Designing a minibinder against VLRA

The target is VLRA from Petromyzon marinus.

Target sequence: TALLGNDNVYELNLDYNQLQTLSAGVFDDLTELGTLYLNINQLKSLPSGVFDSLTKLTILQLDYNQLQSVPNGAFNALTKLETITLNVNVWDSVPHGAFDSLGKLETITLNTNNWDCSSCHILYPSDY

Starting binder sequence: MEVQFYVRRRYRNGDGPYKTVFGYFTLNNGEVYIRVEIKDDDDDEEEIRQFFYELALLILAAN

Modelled complex:
């Protein structure tokens, strides 16, 4: 009855799968996950708290989807994240402070979206 | 719903025993492909099957 343990899965690749939605708890057991690929799907939204258990994640790819925004605090638990890709979506905004907890972030990719930057003081480098 | 998977062992230089597992299942008229890297230990086949089955159920429920 024991599941594949949370200490056993280090990379999960779900790219190229035409996924339209995610269940809110889909990643909750993957507490050792370092890399999550969700790029090249058809995601329009992310459930609240969907990434909250991924405290060791260093790479998150969400590029090539249809995402417009994320819930408040969507990335707050990802304190070890080094790379996030958000390019080629339909983003028009992120919540204020969305990246504030990501002290190890080295690479953020944001191009090819619909950003409304009238108040985007906290977005990273190319649009400041 | 039927979930199938296979294992291809792969060692990273100096990093200990990890392996890549490929799984897939049918969603509507297509297939969903899942690749994971997991810790390679002696008794994981039933756990791998259960993991893919539960992941597939969560993906199907949402899609």
């Amino acid at each position: 009855t024991a599941l594949l343990g949370n200490d056993n899965v280090y990379e999960l690749n779900l790219d190229y799968n035409q996924l339209q939605t995610l269940s809110a708890g889909v990643f909750d057991d993957l507490t050792e996950l370092g890399t999550l690929y969700l790029n090249i799907n058809q995601l329009k939204s992310l459930p609240s708290g969907v990434f909250d258990s991924l405290t060791k994640l260093t790479i998150l790819q969400l590029d090539y989807n249809q995402l417009q925004s994320v819930p408040n605090g969507a990335f707050n638990a990802l304190t070890k994240l080094e790379t996030i890709t958000l390019n080629v979506n339909v983003w028009d905004s992120v919540p204020h402070g969305a990246f504030d907890s990501l002290g190890k972030l080295e690479t953020i990719t944001l191009n090819t979206n619909n950003w409304d930057c009238s108040s985007c003081h906290i977005l990273y480098p190319s649009d400041y | 719903m039927e979930v199938q998977f296979y294992v291809r062992r792969r060692y990273r230089n100096g990093d200990g025993p990890y392996k890549t597992v490929f799984g897939y299942f049918t969603l509507n008229n297509g297939e969903v492909y899942i690749r994971v890297e997991i810790k390679d230990d002696d008794d994981d086949e039933e756990e791998i099957r259960q993991f893919f089955y539960e992941l597939a159920l969560l993906i199907l429920a949402a899609n």

Every structure here is computed, and every effect on binding is a prediction rather than a measurement.

Problem 1. The starting design is the first baseline. In its third strand, Val36 rests against target Val9 and Leu12, while its terminal Asn63 hydrogen-bonds to the backbone of target Gln20 and Thr21. What do V36I and N63Q do together?

Solution. Computed binding goes up, and both mutations enter the baseline. Both new residues keep the old contacts, and Gln63 also reaches target Leu19, although binder Leu58 stops packing against target Ser23. Slightly larger side chains may fill the interface better, but neither mutation can be credited alone.

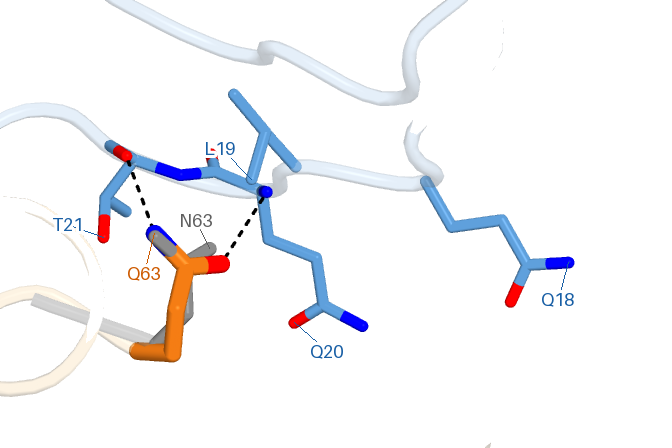
N63Q beside target Gln18, Leu19, Gln20 and Thr21, with the old side chain gray, the new one orange and target residues blue. The close-ups each come from a single predicted structure, whose polar contacts are dashed; the text goes by what most predictions agree on, which may be fewer bonds.

Problem 2. Binder Glu37, in the third strand, makes backbone hydrogen bonds with target Tyr10 and Glu11, and its side chain lies against Glu11. How does E37L fare?

Solution. The design is predicted to bind far better and becomes the baseline. Leu37 keeps the backbone bonds and the contact with target Glu11. The likely gain is relief from repulsion between neighboring negative charges.

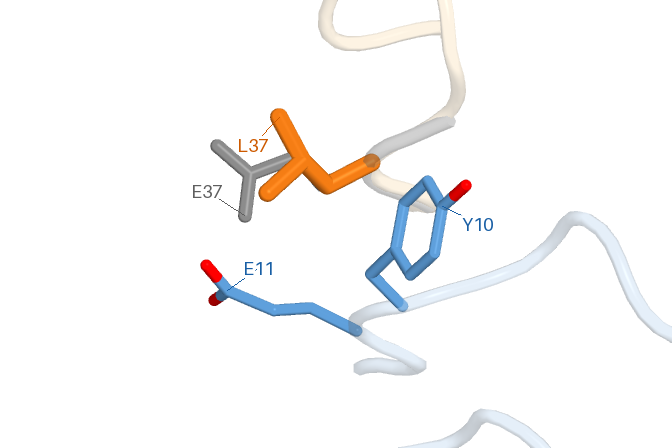
E37L with target Tyr10 and Glu11.

Problem 3. Binder Lys39, further along that strand, now only grazes target Asn8 and Tyr10. What follows from K39H?

Solution. The modelled interaction gets weaker, so the baseline stands. His39 touches the same residues just as lightly, and binder Ile59 gains contact with target Leu14. These contacts do not explain the loss.

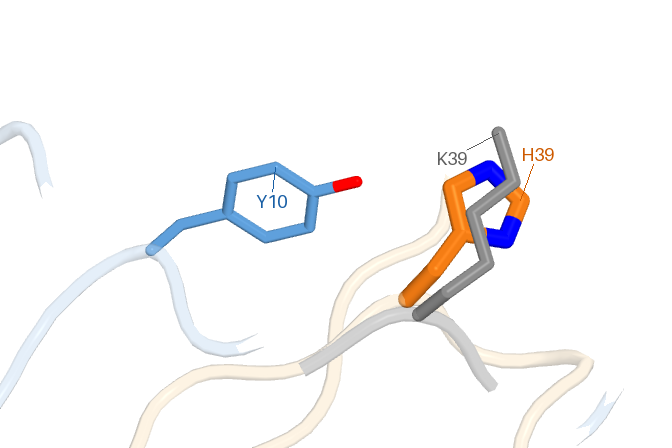
K39H next to target Tyr10.

Problem 4. Binder Arg35, also in the third strand, lies against target Asn13, hydrogen-bonds to it through backbone and side chain, and forms a salt bridge with target Asp15. What does R35N do?

Solution. It is predicted to be harmful and is not kept. Asn35 retains only the backbone bond. Being short and neutral, it probably cannot replace arginine's reach and charge, and a new salt bridge from binder Arg10 to target Glu11 does not appear to compensate.

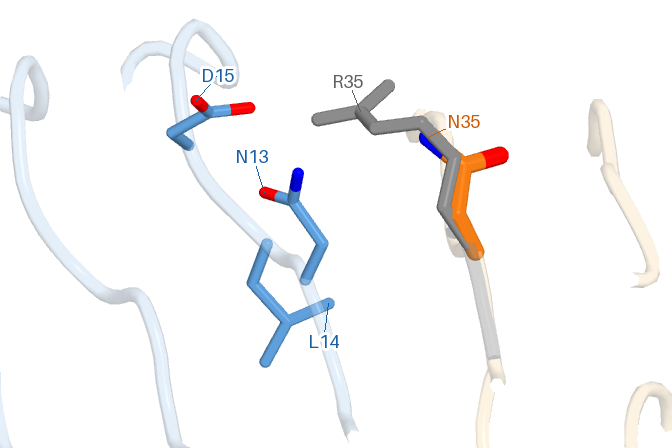
R35N with target Asn13, Leu14 and Asp15.

Problem 5. Leu58, in the binder's helix, sits against target Ser23 and Val26, with a backbone hydrogen bond to Ser23. What if L58E accompanies R35N, at the position facing target Asn13 and Asp15?

Solution. Computed binding goes down, and neither mutation is kept. Asn35 again holds only its backbone bond. Glu58 hydrogen-bonds to target Ser23 and touches Val26, but neither it nor binder Ala62 packs against Ser23. Either site could contribute to the decline.

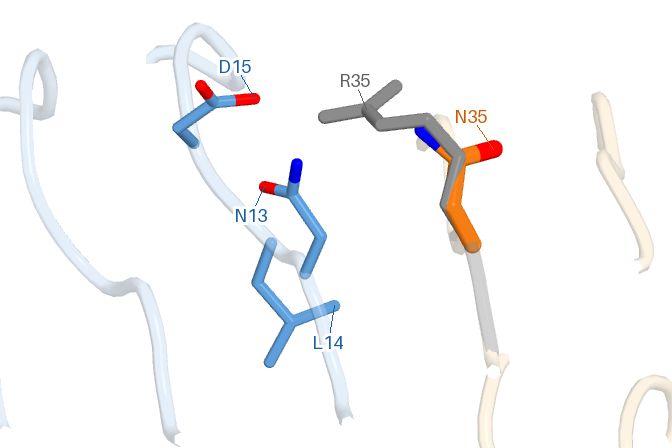
R35N in the double mutant, near target Asn13, Leu14 and Asp15.

Problem 6. Binder Asp44, in a loop, brushes target Leu4, while binder Leu58 meets target Ser23 and Val26. How does D44T with L58E compare with the baseline?

Solution. This design is expected to be a much weaker binder and is set aside. Thr44 has no lasting target contact, and Glu58 again bonds to target Ser23 while touching Val26. A charge against nonpolar valine may be costly, though this round cannot separate the mutations.

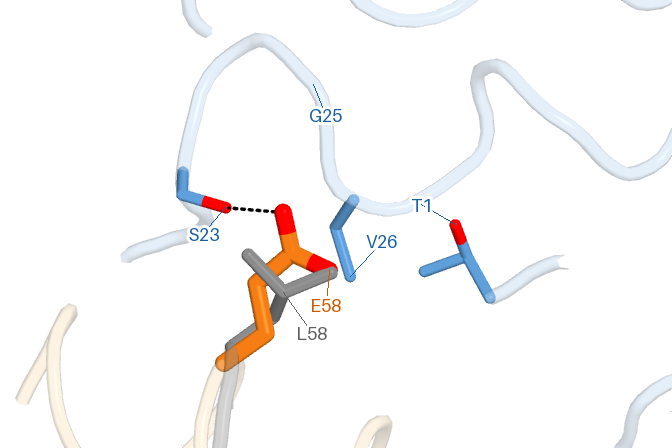
L58E with target Thr1, Ser23, Gly25 and Val26.

Problem 7. Binder Asp43, in the loop, makes no consistent target contact, and Glu47, in the helix, leans on target Leu4. What is the effect of D43V with E47D?

Solution. The pair is predicted to bind worse, leaving the baseline unchanged. Val43 skims target Leu4 and Asn8, and Asp47 still meets Leu4. The contacts offer no clear cause.

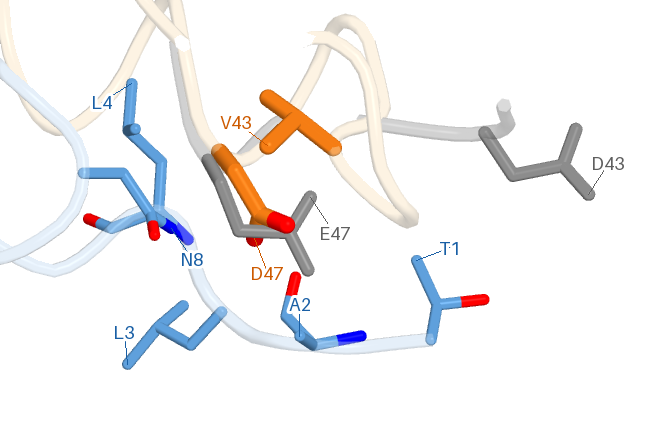
E47D and D43V near target Ala2, Leu3, Leu4 and Asn8.

Problem 8. What happens when L58E alone replaces the helix leucine that lies against target Ser23 and Val26?

Solution. Computed binding drops sharply, so Leu58 stays. Glu58 touches target Val26 and hydrogen-bonds to Ser23, but the original packing and backbone bond at Ser23 are gone. Here the loss belongs to one mutation. The new bond probably cannot repay the cost of drawing a carboxylate partly out of water.

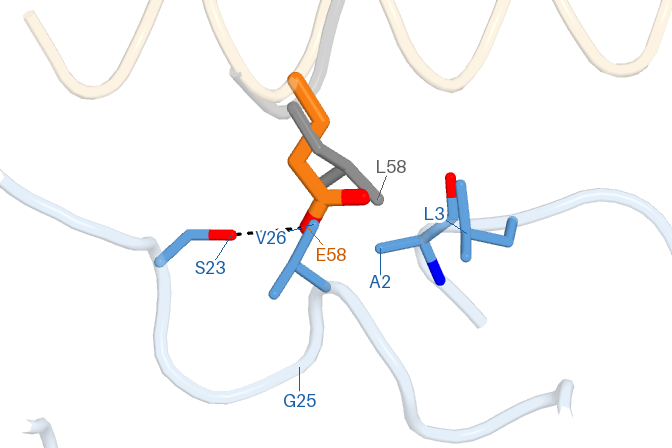
L58E among target Ala2, Leu3, Ser23, Gly25 and Val26.

Problem 9. Binder Asp42 is a loop residue with no regular target partner. What comes of combining D42G with L58E, at the helix position beside target Ser23 and Val26?

Solution. The modelled interaction becomes much weaker, and both are dropped. Gly42 finds no partner either, and Glu58 behaves as it does alone. L58E is probably enough to account for the result.

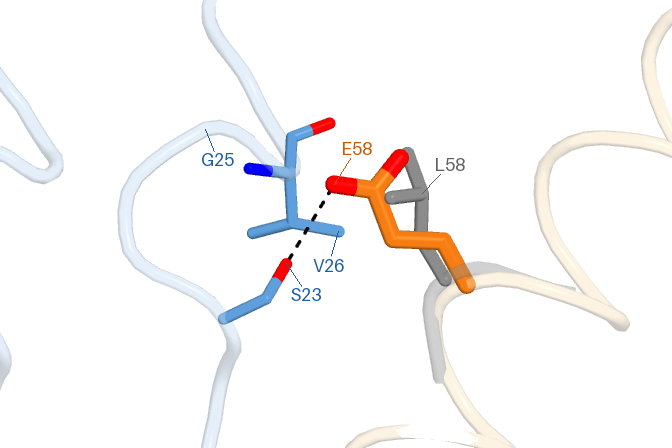
L58E beside target Ser23, Gly25 and Val26.

Problem 10. Binder Arg35 engages target Asn13 and Asp15, whereas the loop's Asp43 has no settled contact. How do R35N and D43V fare together?

Solution. They are predicted to be very harmful, and the baseline holds. Asn35 keeps only its backbone bond, Val43 grazes target Asn8, and binder Arg12 gains a salt bridge to target Glu11. The loss exceeds that of R35N alone, suggesting that D43V adds a cost the contacts do not reveal.

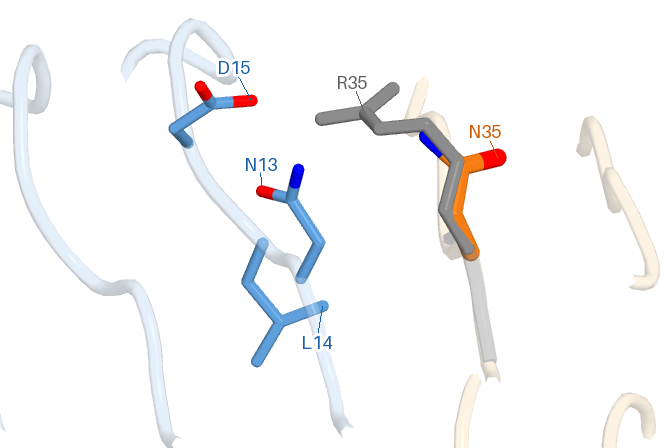
R35N facing target Asn13, Leu14 and Asp15.

Problem 11. Binder Tyr33, in the third strand, has a backbone hydrogen bond to target Asn17. What does Y33E do alongside L58E, at the contact with target Ser23 and Val26?

Solution. A weaker binder is expected, so neither is adopted. Glu33 preserves the bond to target Asn17, while Glu58 touches only target Val26. It is unclear from the contacts why the decline is milder than with L58E alone, as it also is in round 5.

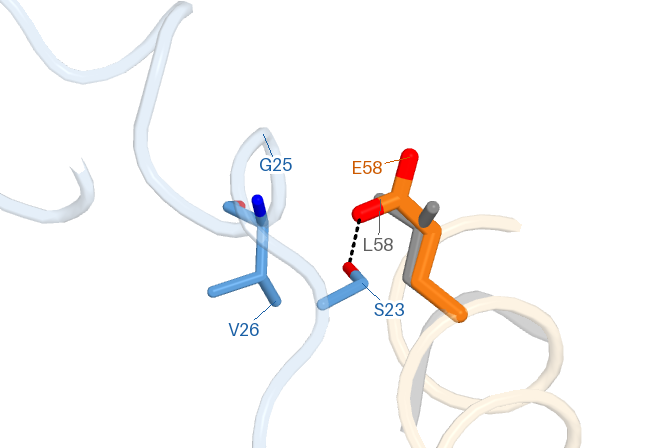
L58E in the double mutant, with target Ser23, Gly25 and Val26.

Problem 12. Binder Glu31, in the third strand, lightly touches target Asn17, and Phe51, in the helix, nestles against target Asn6, Val9 and Leu30. What results from E31Q with F51H?

Solution. Computed binding falls steeply, and the pair is discarded. Gln31 keeps the faint contact. His51 hydrogen-bonds to target Asn6 but leaves Val9 and Leu30. Lost hydrophobic packing is the likeliest cause, although F51H is not tested alone.

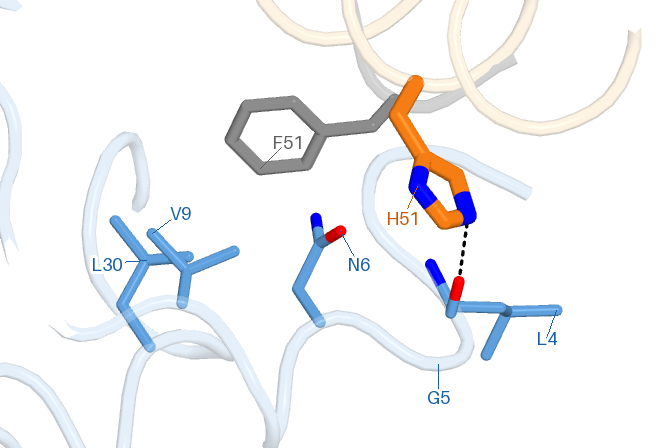
F51H with target Leu4, Asn6, Val9 and Leu30.

Problem 13. Binder Ala62, at the helix end, fits against target Leu22 and Ser23 and has a backbone bond to Thr21. Binder Tyr33 has its backbone bond to target Asn17. What do Y33F and A62L do?

Solution. The design is predicted to bind far worse and is not carried forward. Both of those bonds survive, but Leu62 loses target Leu22, and binder Leu58 loses its backbone bond to target Ser23. Despite new contacts elsewhere, leucine may be too bulky here, though Y33F could also contribute.

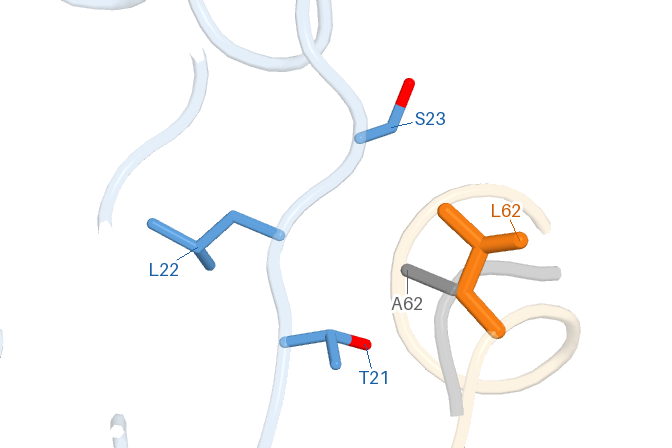
A62L against target Thr21, Leu22 and Ser23.

Problem 14. In the baseline, the strand's Ile36 contacts target Val9, and the helix's Phe51 contacts target Asn6, Val9 and Leu30. What happens with I36L and F51L?

Solution. The modelled interaction weakens greatly, so the baseline remains. Leu36 shifts to target Leu12, and Leu51 to target Leu3 and Leu4. Neither now covers target Val9, which suggests that shape matters as well as hydrophobicity. Each mutation's share is unknown.

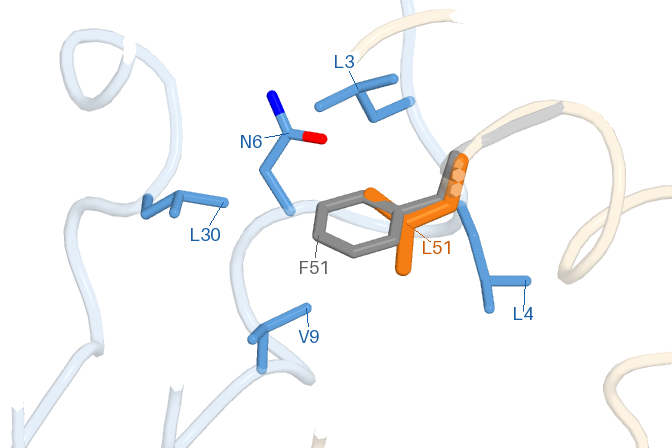
F51L among target Leu3, Leu4, Asn6, Val9 and Leu30.

Problem 15. The helix's Glu47 rests on target Leu4, and terminal Gln63 touches target Leu19 while bonding to the backbone of Gln20 and Thr21. How does the binder respond to E47N with Q63K?

Solution. It is expected to be a far weaker binder, and neither mutation stays. Asn47 only brushes target Leu4, and Lys63 has just a faint contact with target Thr21. Binder Val32 also loses target Asn17. Lysine lacks an amide that can both donate and accept hydrogen bonds, which may matter, but both sites lose contact.

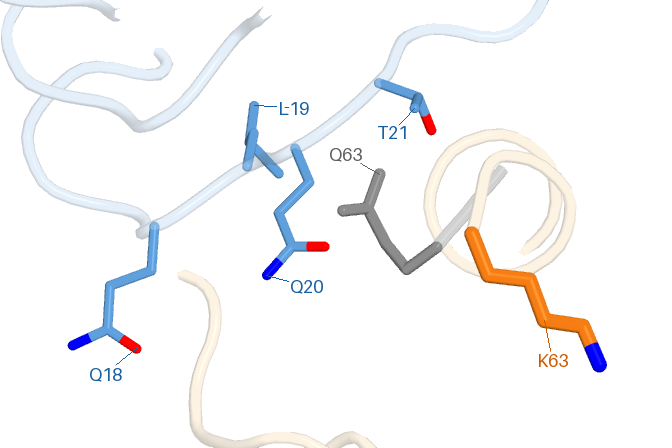
Q63K near target Gln18, Leu19, Gln20 and Thr21.

Problem 16. Binder Ile38, in the third strand, lies against target Leu4 and Val9, and the helix's Glu47 also meets Leu4. What do I38V and E47D do together?

Solution. Computed binding goes down, and the baseline is retained. Val38 touches target Asn8 and Val9 but no longer Leu4, which Asp47 still contacts. Shortening both side chains may leave that leucine less well covered, though their effects are not separated.

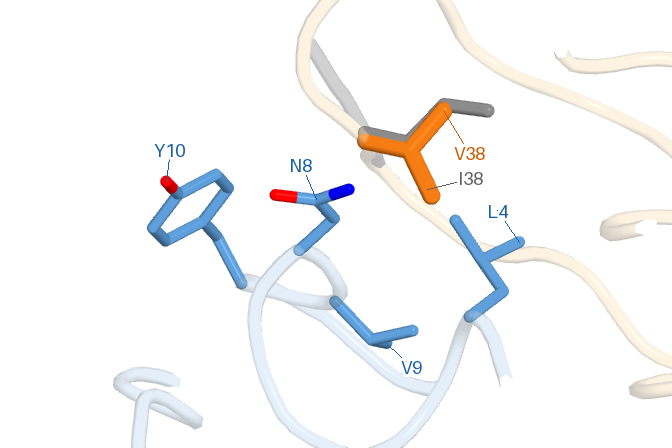
I38V with target Leu4, Asn8, Val9 and Tyr10.

The best design is the baseline from round 2, carrying V36I, E37L and N63Q. It is predicted to bind far better than the start, and its interface is modelled with confidence.

Final binder sequence: MEVQFYVRRRYRNGDGPYKTVFGYFTLNNGEVYIRILIKDDDDDEEEIRQFFYELALLILAAQ

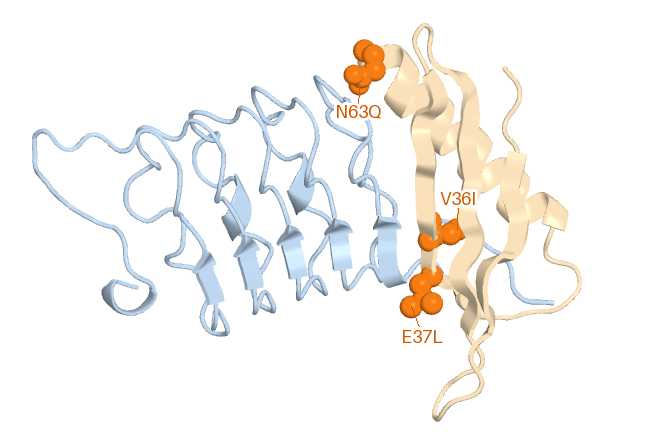
The final complex, with the target pale blue, the binder pale orange and the side chains changed by V36I, E37L and N63Q as orange spheres.

The predictions favor a binder strand that pairs with the backbone of target Tyr10, Glu11 and Asn13, with side chains suited to the nearby acids. Binder position 37 does better with uncharged leucine than with glutamate beside target Glu11, and position 35 favors a long, positive arginine that reaches target Asp15. In the helix, position 58 favors nonpolar leucine against target Ser23 and Val26. Single mutations support these choices, as well as lysine over histidine at binder position 39.

Paired mutations suggest the rest, with less certainty: isoleucines at binder positions 36 and 38 and phenylalanine at 51 around target Val9, glutamate at 47 against target Leu4, a small alanine at 62 beside target Leu22, and glutamine at 63 bonding to the target backbone. The predictions argue against negative charge at 37 or 58 and a short neutral residue at 35, and more tentatively against histidine or leucine at 51, bulk at 62, lysine at 63, and shorter side chains around target Leu4.